A tyrosine on a strand of 8-oxo-dGTP diphosphatase, from a gammaproteobacterium, marked one side of the site addressed here by a 116-residue nanobody. The binding effects described below came from structural prediction, and neither they nor the structures were measured.

Target sequence: MQVVAGILQDADARYLITDRANAKSMQDFWEFPGGKLMQGESTADALSRELNEELGIRITAFEHFFSLEHDYPDIRVAIEFFLVGEWQGKPSGVEGQSLQWVSVDDLGESKLLPADQPLVEALRRR

Starting nanobody: QVQLVESGGGLVQPRGSLRLSCAASGFTSEILLISWYRQAPGKEREMVSTIHMYGDWKNYSDSVKGRFTISRDNAKNTVYLHMNSLKPEDTAVYYCNAYADGDYPWGQGTQVTVSS

Structure prediction before any mutation:
Amino acid sequence: MQVVAGILQDADARYLITDRANAKSMQDFWEFPGGKLMQGESTADALSRELNEELGIRITAFEHFFSLEHDYPDIRVAIEFFLVGEWQGKPSGVEGQSLQWVSVDDLGESKLLPADQPLVEALRRR
Amino acid sequence: QVQLVESGGGLVQPRGSLRLSCAASGFTSEILLISWYRQAPGKEREMVSTIHMYGDWKNYSDSVKGRFTISRDNAKNTVYLHMNSLKPEDTAVYYCNAYADGDYPWGQGTQVTVSS
Repeated sequence: MQVVAGILQDADARYLITDRANAKSMQDFWEFPGGKLMQGESTADALSRELNEELGIRITAFEHFFSLEHDYPDIRVAIEFFLVGEWQGKPSGVEGQSLQWVSVDDLGESKLLPADQPLVEALRRR
Repeated sequence: QVQLVESGGGLVQPRGSLRLSCAASGFTSEILLISWYRQAPGKEREMVSTIHMYGDWKNYSDSVKGRFTISRDNAKNTVYLHMNSLKPEDTAVYYCNAYADGDYPWGQGTQVTVSS
């Protein structure tokens, strides 16, 4: 099973994180927006779909940046993080979630999900 | 589904040591990360340490750096938190949390009490 997440950066070098208003667990945490791939869905299609559903945007340029993954003989488990360089529309909390634009220096003070911790370290080294 | 059980908590004197265990069971092949969190009375749950199950990456909160060490034994599906130089401020319920295939199950917690 794979999960994709988008890393949007604004003109002030801030990153978009969202709260987990509709999540089943970890509701007091923040995250980079994204979700699970559907059956037969490419990572690109999943990223585009999830960011449209959650933020109301249409992404037009993105590239792979970072992964957490492990391959077993019959299953791959992964989170794939993509830098989203271009999009159309203004991000909004389409699903009722809150949005926050946070500098890389302040991401460490954000209550991010455990899976985002190695990502933040990678973002700081950019 | 993944289940997590913490153990090893107890009462300890200041500057003492404890080793906590987080034993995972069920669909453990889905686990990529395990984290320790703690919650002191009247406070919000806070991150203590996180470990990648299949790489070299580890992280520690500033409050425990240099005193606590996280390690893993994948053959036992177990993560350890080695706590040294314990202070009364480390008194809390310690929980483990796993990232497993898009979900974040919690354990039930183990109490650590550092006498003042």

Numbering is sequential along each chain and follows no antibody scheme. A script chose the substitutions, all in the nanobody, and each variant was built on and compared with the running best.

## Round 1: W57N

W57N, in CDR2, was predicted to destabilize the complex severely. The tryptophan had lain against the target's helical Q117, P118 and E121 and hydrogen-bonded to E121. With asparagine, no reliable binding geometry emerged. A short amide probably could not replace a broad ring that both covered the helix and supplied a hydrogen bond.

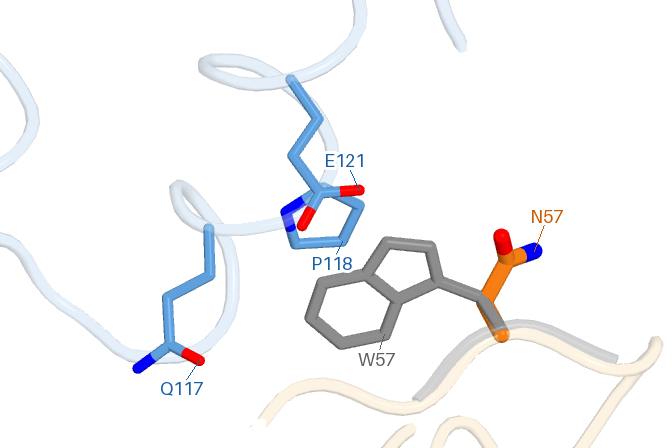
W57N laid onto the earlier design's pose near target Q117, P118 and E121, with the old side chain gray, the new one orange and target residues blue. Each close-up shows one of several predicted models, with close polar atoms joined by dashes; the text goes by what most predictions agree on, which may be fewer bonds.

## Round 2: G55S

G55S left predicted binding essentially unchanged. Neither glycine nor serine at this CDR2 position made lasting contact with the target, and the starting design remained the running best.

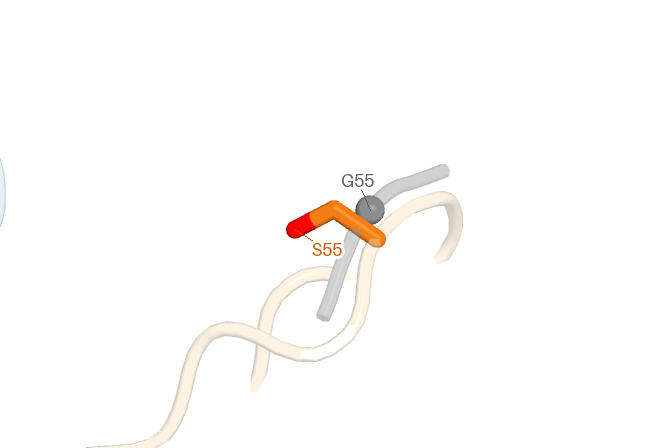
G55S, with no target residue near enough to be drawn.

## Round 3: G102M

The predicted effect of G102M, in CDR3, was negative. Glycine had only grazed target V3 and K36, whereas methionine packed against both and against G35. Nanobody D101 gained a salt bridge to target K36, and D103 a hydrogen bond to target S25. However, nanobody M47 and T50 lost their contacts with target Q117, suggesting that the gains came at a cost across the interface.

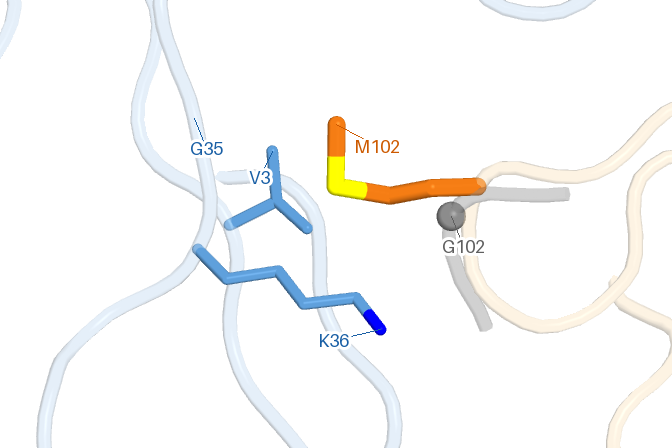
G102M beside target V3, G35 and K36.

## Round 4: E30L

For E30L, in CDR1, the predicted effect was neutral. Leucine, like glutamate, merely brushed target V77, so the hydrophobic side chain found no real packing. A new backbone hydrogen bond from nanobody D101 to target K36 brought no evident benefit.

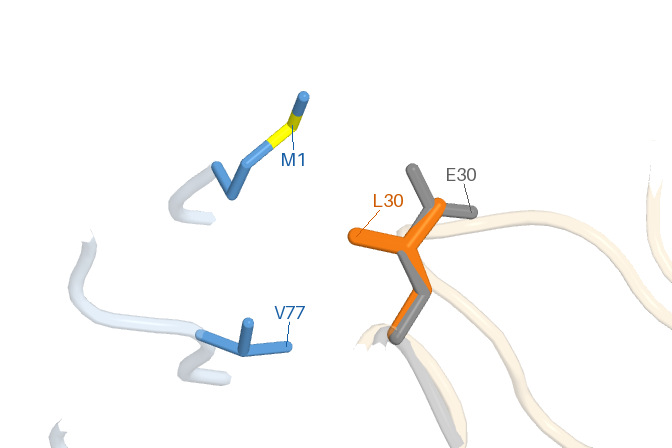
E30L near target M1 and V77.

## Round 5: T50N

T50N was predicted to diminish binding sharply. This CDR2 threonine had hydrogen-bonded to target Q117, and the variant could not be placed on the target with confidence. Asparagine can also form hydrogen bonds, so the position may have depended on threonine's particular reach and branched shape.

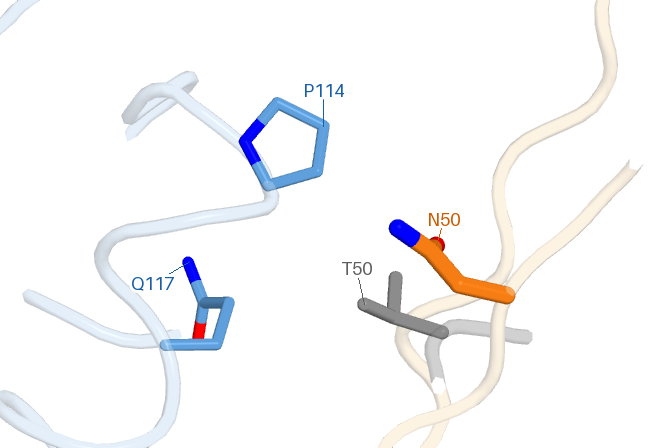
T50N with target P114 and Q117.

## Round 6: N59H

N59H, also in CDR2, was predicted to destabilize the complex. Asparagine had sat at the fringe of target Q117 and E121, and histidine formed a hydrogen bond to E121. Nanobody S35 gained packing on target P114 and D103 bonded to target S25, but the bond from T50 to target Q117 disappeared, as did Y99's packing on target A115. The new bonds may have been a poor exchange for the one to Q117.

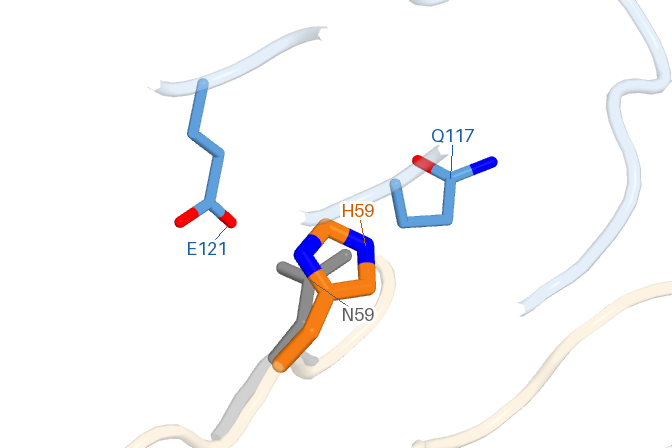
N59H next to target Q117 and E121.

## Round 7: G102S

G102S was predicted to diminish binding. Serine rested against target K36, while nanobody D101, D103 and S35 gained contacts with target K36, S25 and P114, respectively. These additions did not explain the outcome. Since both serine and methionine fared worse here, CDR3 may have needed a backbone shape most accessible to glycine.

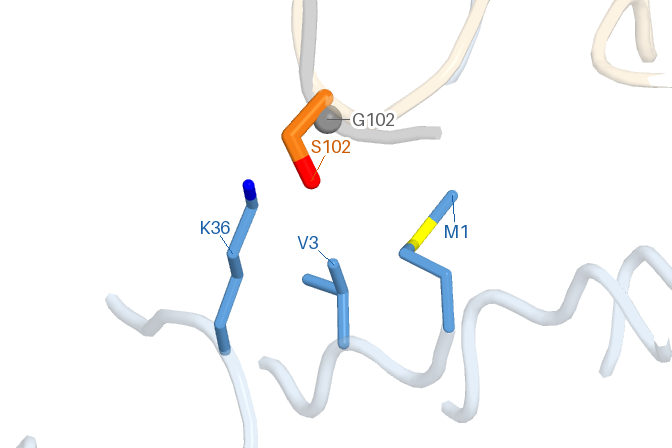
G102S near target M1, V3 and K36.

## Round 8: E30G

E30G was predicted to boost binding greatly and became the running best. A marginal contact with target V77 gave way to an equally marginal one with Y72. Nanobody D103 gained a hydrogen bond to target S25, while S29 lost its backbone bond and packing with target Y72, and Y99 left target A115.

The contacts offered no clear explanation. Removing the charge was unlikely to be enough, since leucine had made no difference. Glycine may instead have let CDR1 settle differently.

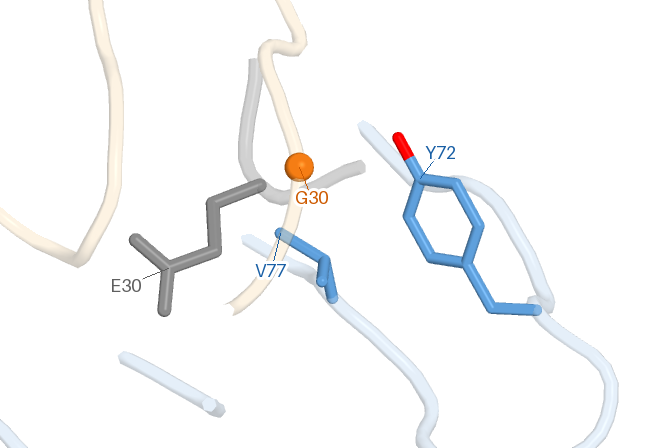
E30G with target Y72 and V77.

## Round 9: G30D

The predicted effect of G30D was strongly negative. Aspartate only skimmed target Y72 and V77. Nanobody S29 regained its contacts with Y72 and L33 packed on target L68, but I31 lost a backbone hydrogen bond to Y72. Contacts from nanobody N97 to target M26 and from D103 to target S25 also vanished. The handover from I31 to S29 suggested that CDR1 had slipped back toward its starting arrangement, and G30 was retained.

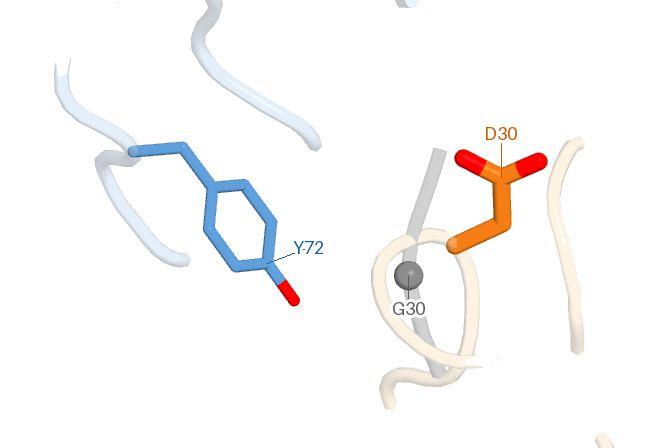
G30D beside target Y72.

## Round 10: N97Y

N97Y, in CDR3, was predicted to destabilize the complex to a large degree. Asparagine had packed against M26 in a target loop, and tyrosine yielded no trustworthy model of the complex. The ring was probably too bulky for the available space.

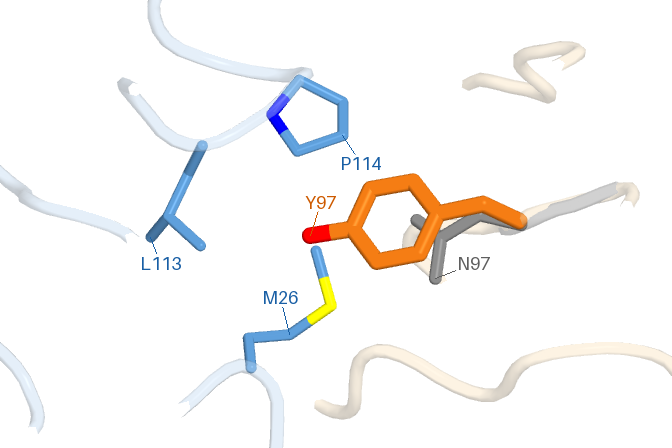
N97Y superimposed on the earlier design's pose, with target M26, L113 and P114.

## Round 11: H52L

H52L, in CDR2, was predicted to stabilize the complex and joined G30 in the running best. Histidine had made only glancing contact with target L68 and E69, whereas leucine packed against L68. In CDR1, S29, L32 and L33 gained packing on target I75, I79 and P114, respectively. A nonpolar side chain plausibly suited the target's leucine better than a polar ring did and helped seat the neighboring loop.

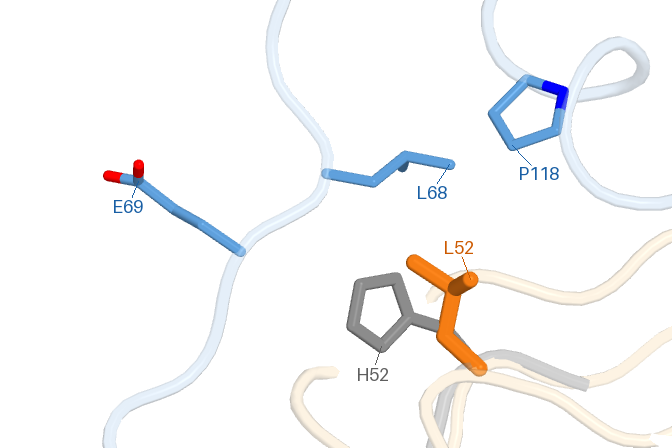
H52L among target L68, E69 and P118.

## Round 12: K58I

Predicted binding hardly moved with K58I. Although this CDR2 position adjoined W57, neither lysine nor isoleucine engaged the target consistently. The substitution was not carried forward.

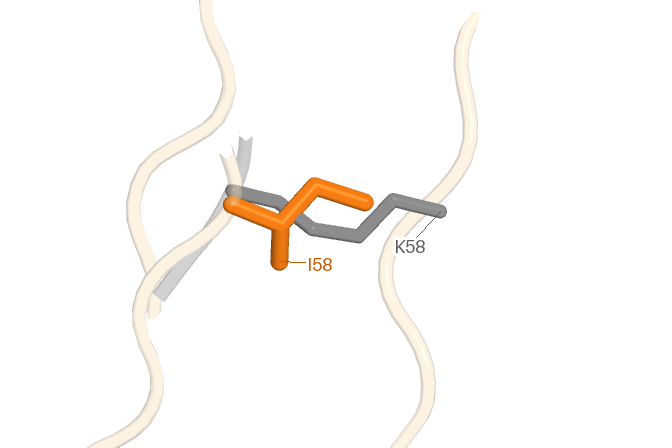
K58I, with no target residue within drawing range.

## Round 13: S35M

S35M, at the end of CDR1, was predicted to diminish binding substantially. Serine had lightly touched target P114 and Q117. Methionine packed on P114, but nanobody M47 and T50 lost hold of Q117, and S29 lost target I75. The longer side chain may have acted as a wedge, keeping the helix from its other partners.

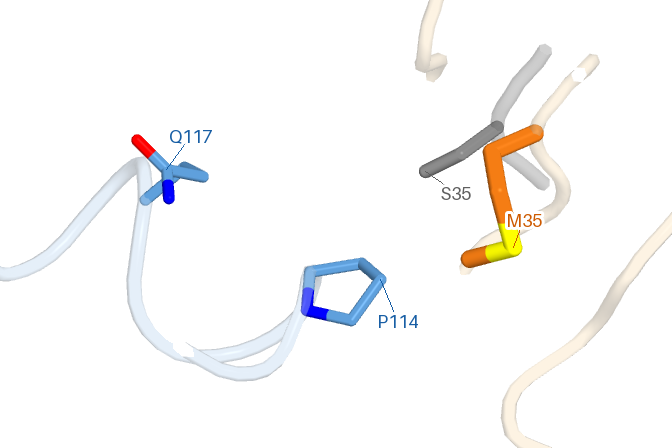
S35M facing target P114 and Q117.

## Round 14: G30Y+I34M+G55S+D103E

The predicted effect of G30Y+I34M+G55S+D103E was positive, and all four substitutions entered the running best. In CDR1, Y30 packed against target Y72 and V77, which glycine had scarcely reached. Positions 34 (CDR1) and 55 (CDR2) had no persistent target contact before or after, and E103 in CDR3 gave up the hydrogen bond that aspartate had made to target S25.

Nanobody Y104 gained a hydrogen bond to the backbone of target A115. L32 picked up target Y72 while releasing E69 and V77, and S29 lost target I75. Aromatic packing by Y30 was a plausible contributor, and glycine was evidently not essential there, but no single substitution could be credited. Only G55S had been tested alone, with a neutral result in an earlier design.

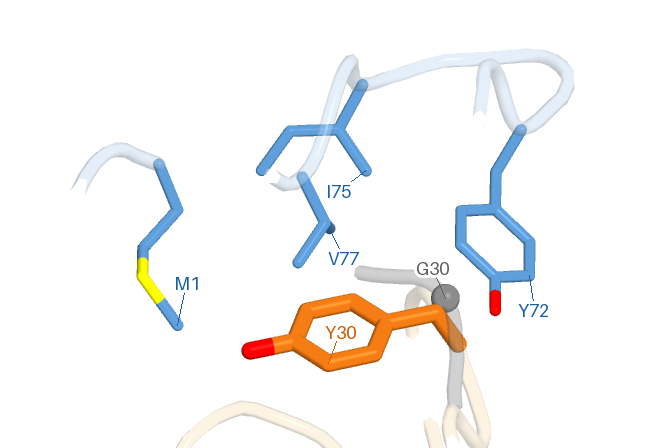
G30Y with target M1, Y72, I75 and V77.

## Round 15: S29I

S29I, in CDR1, was predicted neither to boost nor to diminish binding appreciably. Serine had grazed target Y72 and I75, and isoleucine grazed only Y72. Nanobody Y30 gained packing on target D74 and I75 and a hydrogen bond to D74. Meanwhile, L32, Y54 and Y104 lost contacts with target Y72, E69 and A115, respectively. The changes appeared to cancel, and S29 was kept.

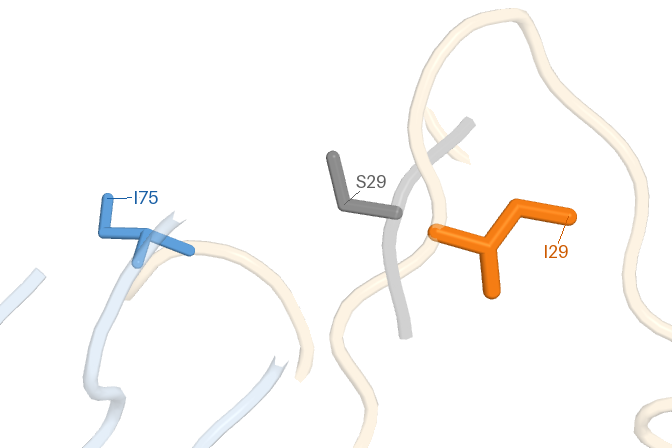
S29I near target I75.

## The final design and its site

The best design overall came from round 14 and differed from the start by E30Y+I34M+H52L+G55S+D103E. Its interface was modelled with confidence, and it was predicted to bind far better than the starting nanobody.

Final nanobody: QVQLVESGGGLVQPRGSLRLSCAASGFTSYILLMSWYRQAPGKEREMVSTILMYSDWKNYSDSVKGRFTISRDNAKNTVYLHMNSLKPEDTAVYYCNAYADGEYPWGQGTQVTVSS

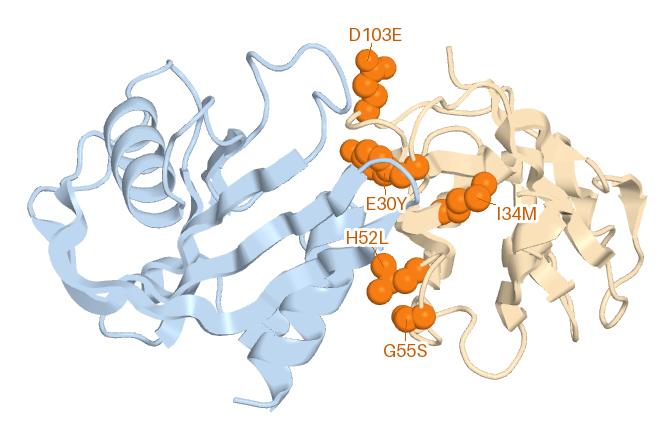
The final complex, with the target pale blue, the nanobody pale orange and the side chains that differ from the start as orange spheres.

Against the target's P114–E121 helix, the predictions favored a broad aromatic hydrogen-bond donor at nanobody position 57 and threonine at 50. Target Q117 was a hub, packed by nanobody M47, T50 and W57 and hydrogen-bonded by T50 and N59. Every variant that lost the T50 bond fared worse.

Along the target strands bearing L68, Y72, V77 and I79, the predictions favored largely nonpolar partners: nanobody L32, Y54 and Y99, leucine over histidine at 52, and glycine or, in combination, tyrosine at 30. A backbone hydrogen bond from nanobody I31 also held target Y72. Aromatic Y37, Y104 and W106 of the nanobody covered target M26, F29, L113 and P114, though these were never varied.

The predictions disfavored asparagine at nanobody positions 50 and 57, acidic residues at 30, histidine at 59, added bulk at 35 and 97, and replacement of G102. Positions 29, 55 and 58 tolerated the changes tried. Extra contacts alone were a poor guide, especially when they came at the expense of target Q117.